# A minibinder against the mycobacterial Fe2+/Zn2+ uptake regulation protein

The binder covers an exposed strand edge and a neighbouring helix on the Fe2+/Zn2+ uptake regulation protein of Mycobacteriaceae. It lays its own first strand along that edge, with the preceding loop and a helix covering the adjacent surface.

Target sequence: MSSPAAPRRRRATVKQRTVLEVLRAQENFRSAQQLYQDIRQNQQLRIGLTSVYRILRALAADRIAETQRAEDGEILYRLRTEAGHRHYLLCRQCGRAVAFTPVDIEEHTRRLSRQHHYADVTHYVDLYGTCPLCQNTQP

Starting binder: QATLRGRRVDLDIPRFQANIRPTDVTYRLFAPDPDDPGREVQVMRARAPARGDADDLLDQLSRVFMRMHDRLFELAAADAVLDEPIEIDLDQ

Predicted starting complex, target first:
Amino acid sequence: MSSPAAPRRRRATVKQRTVLEVLRAQENFRSAQQLYQDIRQNQQLRIGLTSVYRILRALAADRIAETQRAEDGEILYRLRTEAGHRHYLLCRQCGRAVAFTPVDIEEHTRRLSRQHHYADVTHYVDLYGTCPLCQNTQP
Amino acid sequence: QATLRGRRVDLDIPRFQANIRPTDVTYRLFAPDPDDPGREVQVMRARAPARGDADDLLDQLSRVFMRMHDRLFELAAADAVLDEPIEIDLDQ
């Protein structure tokens, strides 16, 4: 019927699957370095950090992963669970996130766009706090 | 377009940040540096008490967001030049 795919593409598929599996295992937002270390410690796959970054960027560009910026500016990743525009309250310690949809903010952004004749205005809303779990470990 | 440190700032992707602490909330607005696309500059900040319940805090957050974005667009329309981040006074 059809021939199998060429063997050289198998390594890229394995690396992509591994990153997806690690993303699927936790819901916390994590940096590329944290994901890389998890893969190194818990997988038999040899993968470089540059490859992890490239795969994560591709997954984010395809909207399979979503991103948030940590308080220090580092990009964090997790598996996207819903389509659409999401904002999060992010725990600054562990990366747990609670989604919300601030209707007032979205409407105000649209009003500003119309008032100033902008098209396709984007905005980022980054909220940082400390989740209840992490509060129990603070002084 | 507004400028900071003698540079114009990009209005297309401002970043609103709220850092919620037990006693207060610190708000910051960042805009991309058009002369260095990998960098952001802080253009505004504000601080307010973290009082009331969750609905009160959400209302405060929304009001600060709206005020900062209104101000940003006014600065851009006026071609303003900023040397320092604007301190937003959250009176009353």
């Amino acid at each position: 019927m059809s021939s199998p795919a060429a063997p050289r593409r198998r390594r890229a598929t394995v690396k992509q699957r591994t990153v997806l599996e690690v993303l699927r295992a936790q819901e916390n937002f994590r940096s590329a370095q944290q994901l890389y270390q998890d893969i190194r410690q818990n997988q038999q796959l040899r993968i470089g950090l540059t490859s992890v970054y490239r795969i994560l960027r591709a997954l984010a560009a395809d909207r399979i992963a979503e991103t948030q910026r940590a308080e220090d500016g580092e990009i964090l990743y997790r598996l996207r669970t819903e389509a659409g525009h999401r904002h999060y309250l992010l725990c600054r310690q562990c990366g747990r996130a609670v989604a919300f949809t601030p209707v007032d903010i979205e409407e105000h952004t649209r009003r500003l766009s119309r008032q100033h004749h902008y098209a396709d205005v984007t905005h980022y809303v980054d909220l940082y706090g400390t989740c209840p779990l992490c509060q129990n470990t603070q002084p | 377009q507004a400028t900071l440190r003698g540079r114009r700032v990009d209005l297309d992707i401002p970043r609103f940040q709220a850092n919620i602490r037990p006693t207060d909330v610190t708000y910051r607005l960042f805009a991309p540096d058009p002369d260095d696309p990998g960098r952001e500059v802080q253009v505004m900040r504000a601080r307010a008490p973290a009082r009331g319940d969750a609905d009160d805090l959400l209302d405060q957050l929304s009001r600060v967001f709206m005020r900062m974005h209104d101000r940003l667009f006014e600065l851009a329309a006026a071609d303003a030049v900023l040397d320092e981040p604007i301190e937003i006074d959250l009176d009353q």

All structures and binding outcomes here come from computation, not experiment. Each round makes substitutions in the current lead, the best binder so far, and is compared with it.

## The paired strand and the helix beside it

What does p.Gln17Ile do in the binder's strand? The ranking holds level, and the lead keeps glutamine. Both side chains rest against target Tyr128, so a more hydrophobic partner seems to offer that ring little extra.

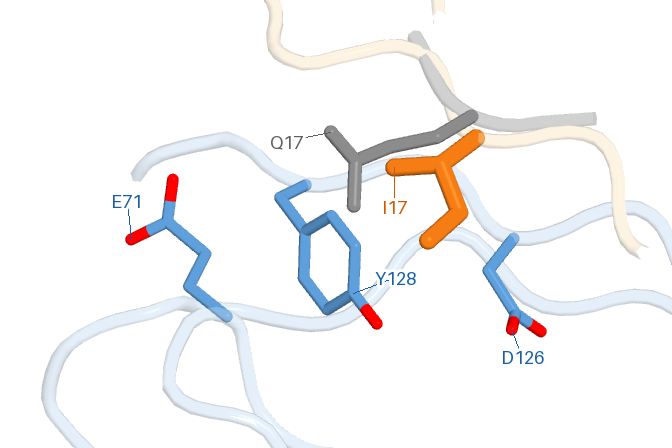
Substitution p.Gln17Ile, with the old side chain gray, the new one orange, and target Glu71, Asp126 and Tyr128 blue. The close-ups each come from a single predicted structure, whose polar contacts are dashed; the text follows the consensus of the predictions, so the two can differ.

How does p.Arg21Phe fare further along the strand? Predicted binding is about the same, so arginine stays. It forms a salt bridge with target Glu71 but sits near the like charge of target Arg92. Phenylalanine gives up both and leans on Arg92, perhaps an even trade.

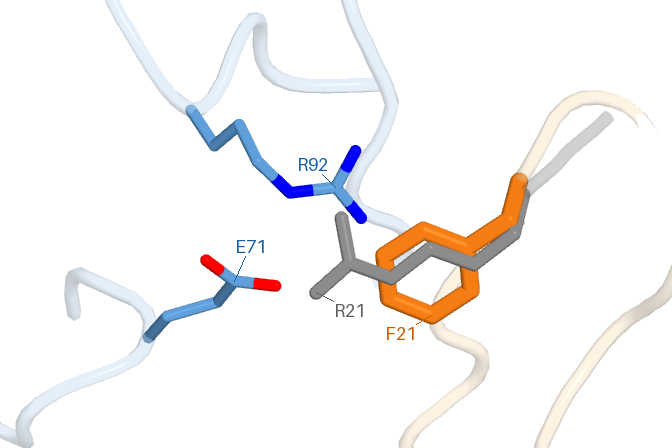
Substitution p.Arg21Phe beside target Glu71 and Arg92.

What follows from the strand pair p.Ala18His/p.Arg21Met? The variant ranks far worse and is dropped. It has no reliable placement on the target. Binder Ala18 makes backbone hydrogen bonds with target Asp126 and Tyr128, and a bulkier histidine might crowd that pairing, although neither substitution is tested alone.

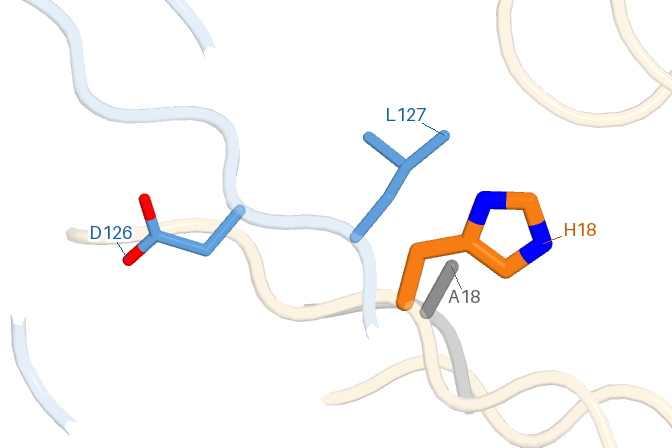
Substitution p.Ala18His beside target Asp126 and Leu127.

Does p.Asp70Glu matter in the binder's helix? The ranking hardly moves, and aspartate remains. The longer glutamate exchanges a hydrogen bond to target His108 for contact with target Leu112, changes that may offset each other.

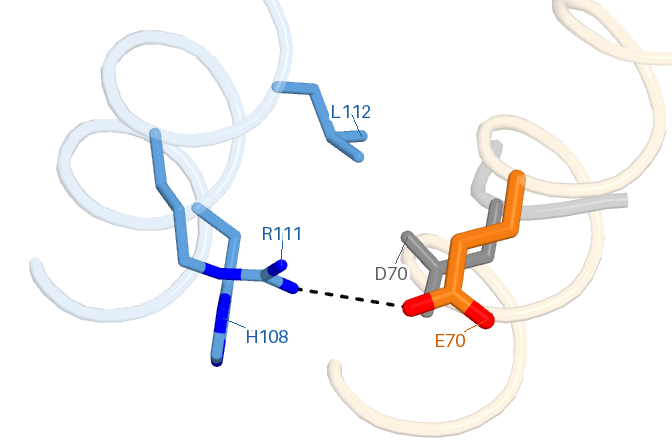
Substitution p.Asp70Glu with target His108, Arg111 and Leu112.

What about p.Ile20Tyr in the strand? The modelled interface improves, making this the current lead. Tyrosine preserves the backbone pairing with target Tyr128, reaches target Leu127 and adds a backbone hydrogen bond to target Arg92. Its ring plausibly covers more nonpolar surface.

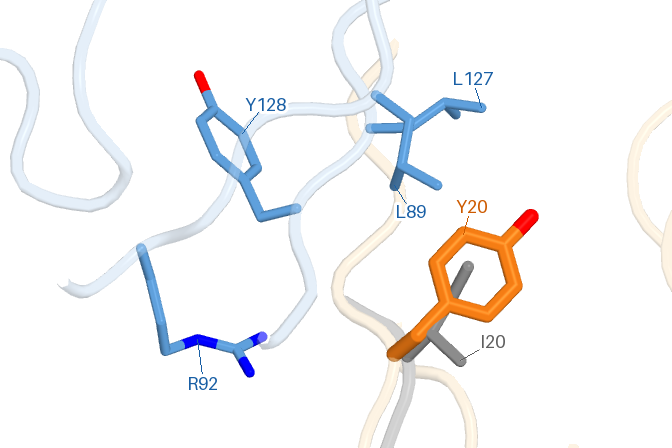
Substitution p.Ile20Tyr among target Leu89, Arg92, Leu127 and Tyr128.

## The loop and the helix face

How do loop and helix respond to p.Asp12Trp/p.Leu61Ile? The pair underperforms in silico and is discarded. Tryptophan touches target Tyr118, as aspartate already does, while isoleucine keeps target Leu127 but loses target Ile105. Binder Phe73 also loses Tyr118, and binder Tyr20 loses Leu127, suggesting that one or both new shapes disturb nearby packing.

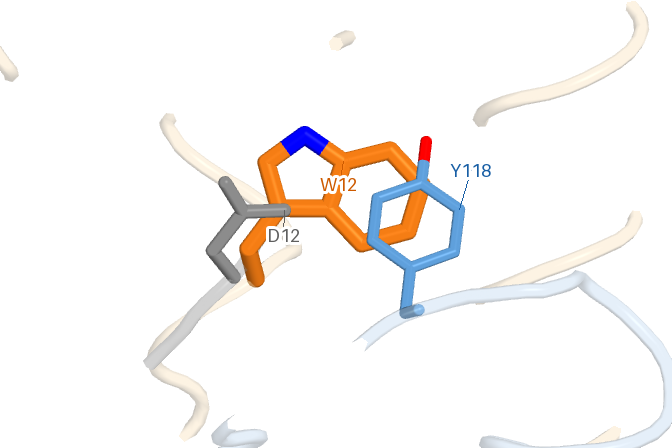
Substitution p.Asp12Trp next to target Tyr118.

What happens with p.Leu11Pro/p.Leu58Tyr, also in loop and helix? Predicted binding is stronger, and both are carried forward. Neither leucine has a steady target contact in the lead. Proline now meets target Tyr118, while tyrosine lies against target Pro102 and hydrogen-bonds to target Asp104. A stiffer loop, the added hydroxyl or both could contribute.

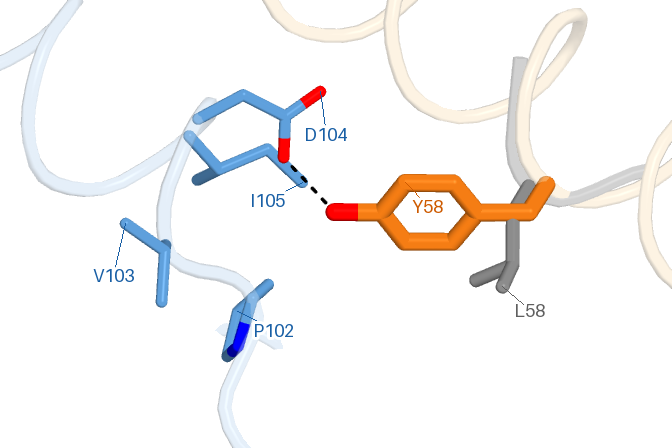
Substitution p.Leu58Tyr with target Pro102, Val103, Asp104 and Ile105.

Where does p.Asn19Asp/p.Phe65Trp, in strand and helix, rank? It ranks worse, leaving the lead unchanged. Aspartate gains a salt bridge with target Arg92 but replaces a hydrogen bond to target Glu71 with a meeting of like charges. Tryptophan touches target Ile105, His123 and Val125, just as phenylalanine does. Repulsion or excess bulk may be responsible.

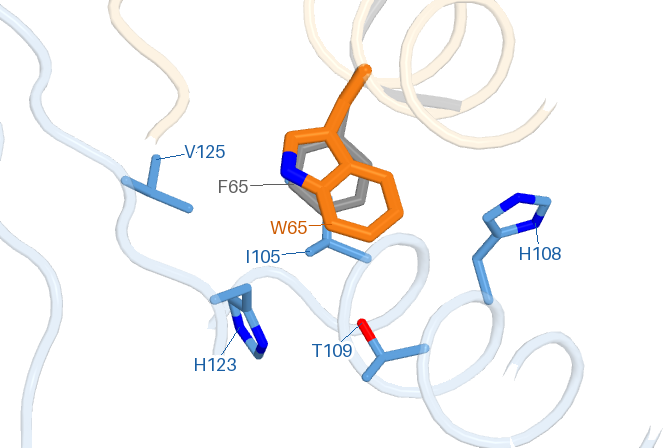
Substitution p.Phe65Trp among target Ile105, His108, Thr109, His123 and Val125.

What does p.Asp12Ser do in the loop? It outperforms the lead in silico and is kept. The backbone hydrogen bond with target Thr122 persists, and binder Pro14 gains contact with target Val121. A small, uncharged side chain may let the loop settle closer.

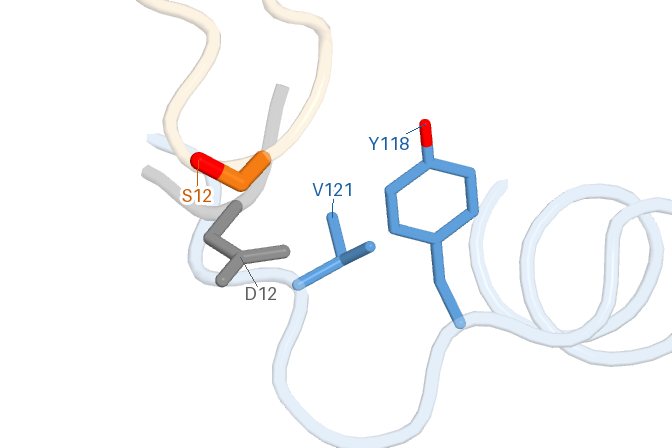
Substitution p.Asp12Ser near target Tyr118 and Val121.

How does p.Ile13Asn/p.Phe73Gln fare across loop and helix? Predicted binding is far weaker, and neither is retained. No dependable bound arrangement emerges. In the lead, isoleucine covers target Tyr124 and phenylalanine nestles among target Leu112, His116, Tyr118 and Val121. Polar amides probably suit these largely nonpolar surfaces poorly, though their separate costs are unknown.

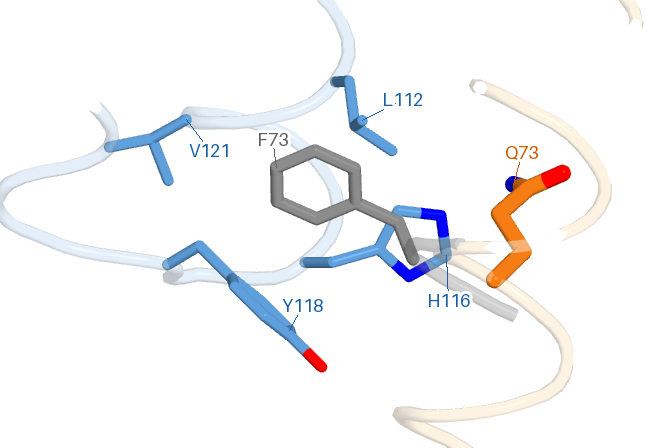
Substitution p.Phe73Gln among target Leu112, His116, Tyr118 and Val121.

## The strand's side chains and their surroundings

Does reversing a strand charge with p.Arg21Asp change anything? The variant ranks about the same and is not adopted. Aspartate forms a salt bridge with target Arg92 in place of arginine's bridge to target Glu71. With both charges nearby, either sign can apparently find a partner.

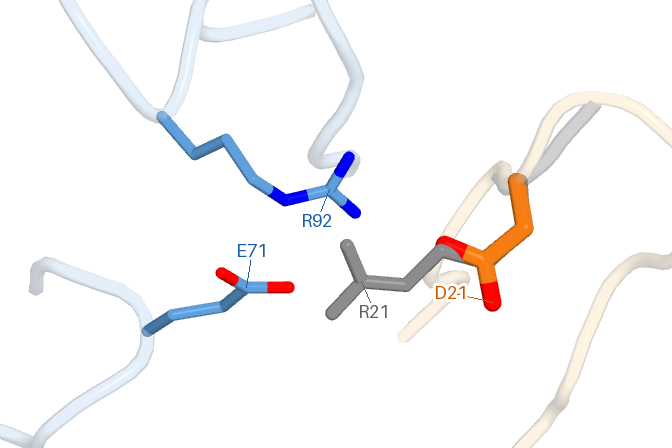
Substitution p.Arg21Asp beside target Glu71 and Arg92.

What comes of p.Gln17Phe in mid-strand? The modelled interface deteriorates sharply, so glutamine stays. The binder sits differently, and phenylalanine has no lasting target contact, whereas glutamine rests on target Tyr128. Since isoleucine is tolerated earlier, the ring's size or shape is a likelier cause than hydrophobicity.

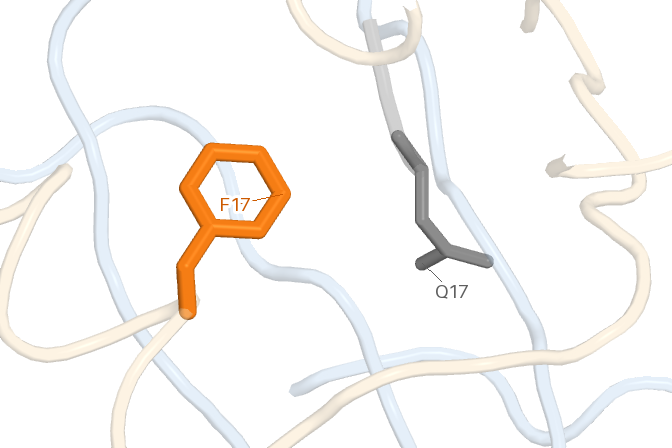
Substitution p.Gln17Phe, with the old binder laid onto the new pose and no target residue close enough to draw.

What is the effect of p.Tyr20Trp/p.Phe73Asp in strand and helix? It ranks far worse and is set aside. Tryptophan retains the backbone hydrogen bonds but loses packing against target Leu127 and Tyr128. Aspartate only grazes target Leu112 and His116, and the binder's loop loses contacts with target Tyr118, Val121 and Thr122. A charge in that nonpolar patch may loosen the region, but tryptophan could share the blame.

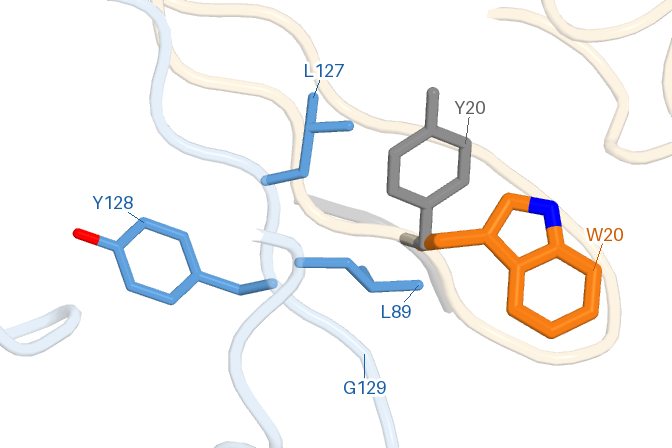
Substitution p.Tyr20Trp with target Leu89, Leu127, Tyr128 and Gly129.

How does the strand take p.Phe16Leu/p.Asn19His? Predicted binding is stronger, and both enter the lead. Leucine maintains the backbone pairing with target Tyr124 and Asp126. Where asparagine only brushes the surface, histidine hydrogen-bonds to target Glu71 and lies against target Tyr128. A polar ring seems suited to those neighbours, though the gain belongs to the pair.

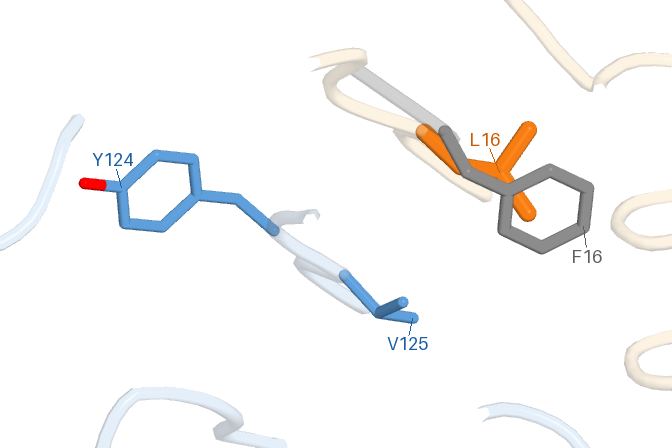
Substitution p.Phe16Leu beside target Tyr124 and Val125.

What if p.Tyr20Ile restores the strand's starting residue? The ranking is essentially unchanged, and tyrosine stays. Isoleucine now makes the same contacts with target Arg92, Leu127 and Tyr128, so tyrosine's earlier advantage appears to depend on the surrounding binder sequence.

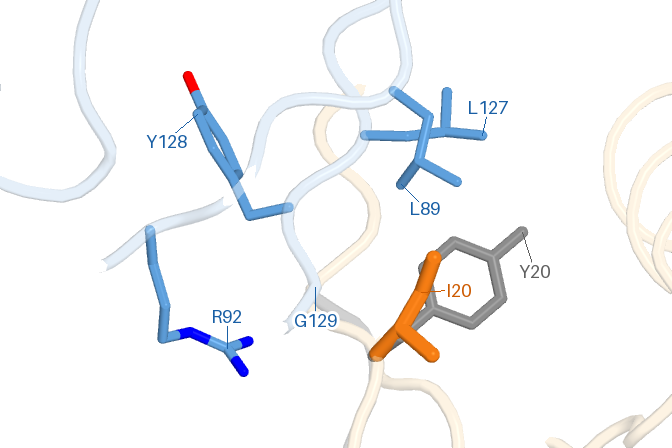
Substitution p.Tyr20Ile among target Leu89, Arg92, Leu127, Tyr128 and Gly129.

## The two faces of the target strand

What does p.Leu61Ala do in the helix? The modelled interface improves, and alanine joins the lead. Leucine contacts target Val125 and Leu127, while alanine scarcely reaches Leu127. However, binder Leu16, Ala18 and Tyr20 gain contacts with target Val125, Leu127 and Leu89, respectively. Removing bulk from the helix may let the strand fit more snugly.

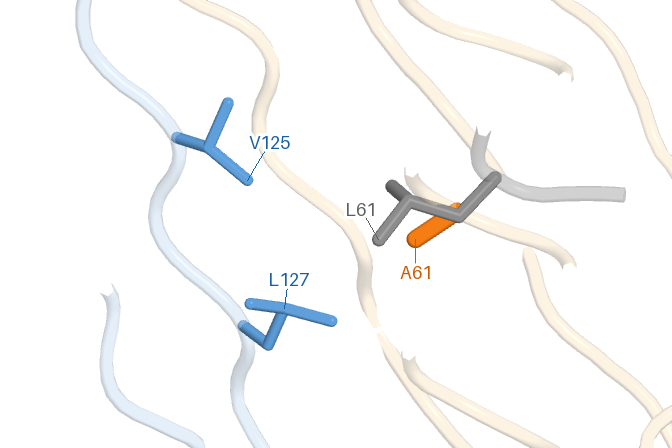
Substitution p.Leu61Ala near target Val125 and Leu127.

How does the strand's charge reversal p.Arg15Glu fare? It underperforms by a wide margin in silico and is rejected. The variant cannot be placed with confidence. Arginine lies against target Tyr124 and Arg69, despite the latter's like charge, and forms a salt bridge with target Asp126. Glutamate would presumably turn that bridge into repulsion.

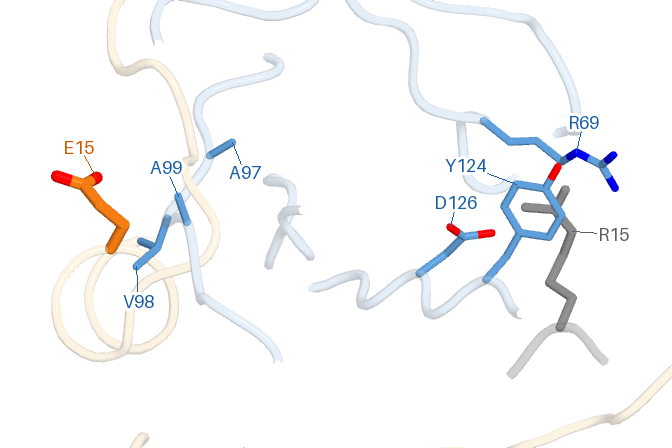
Substitution p.Arg15Glu laid onto the earlier design's pose, with target residues including Arg69, Tyr124 and Asp126.

## The whole interface

The best design carries p.Leu11Pro/p.Asp12Ser/p.Phe16Leu/p.Asn19His/p.Ile20Tyr/p.Leu58Tyr/p.Leu61Ala. It ranks far better than the start, and its interface is predicted with confidence.

Final binder: QATLRGRRVDPSIPRLQAHYRPTDVTYRLFAPDPDDPGREVQVMRARAPARGDADDLYDQASRVFMRMHDRLFELAAADAVLDEPIEIDLDQ

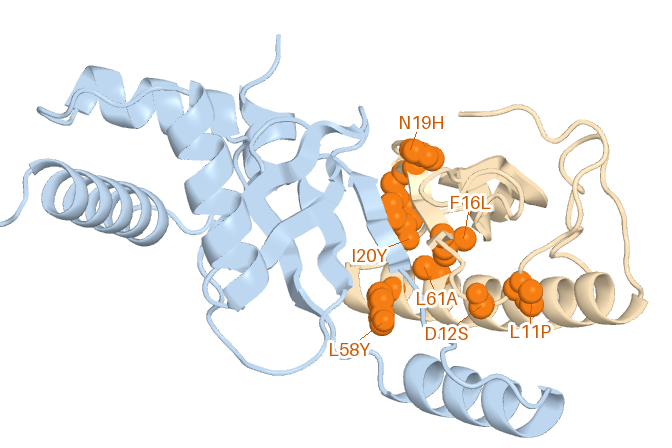
The final complex, with the target pale blue, the binder pale orange and side chains that differ from the start as orange spheres.

The predictions favor a binder strand whose positions 14, 16, 18 and 20 pair through the backbone with target Tyr124, Asp126 and Tyr128. Along that strand, they favor arginine at 15 facing Asp126, and leucine at 16 together with histidine at 19. Position 20 takes tyrosine or, in a later background, isoleucine, while 21 tolerates either charge or a phenyl ring.

In the binder's helix, the preferred design keeps phenylalanine at 65 against target Ile105 and Val125, and at 73 against target Leu112 and Tyr118. A small residue is favored at 61, as is tyrosine at 58 alongside proline at loop position 11. Serine suits loop position 12.

The clearest things to avoid are a negative charge at binder position 15 and phenylalanine at 17. Paired substitutions also caution, less directly, against bulk at 18, polar residues at 13 and 73, aspartate at 19, isoleucine at 61, and tryptophan at 12, 20 or 65.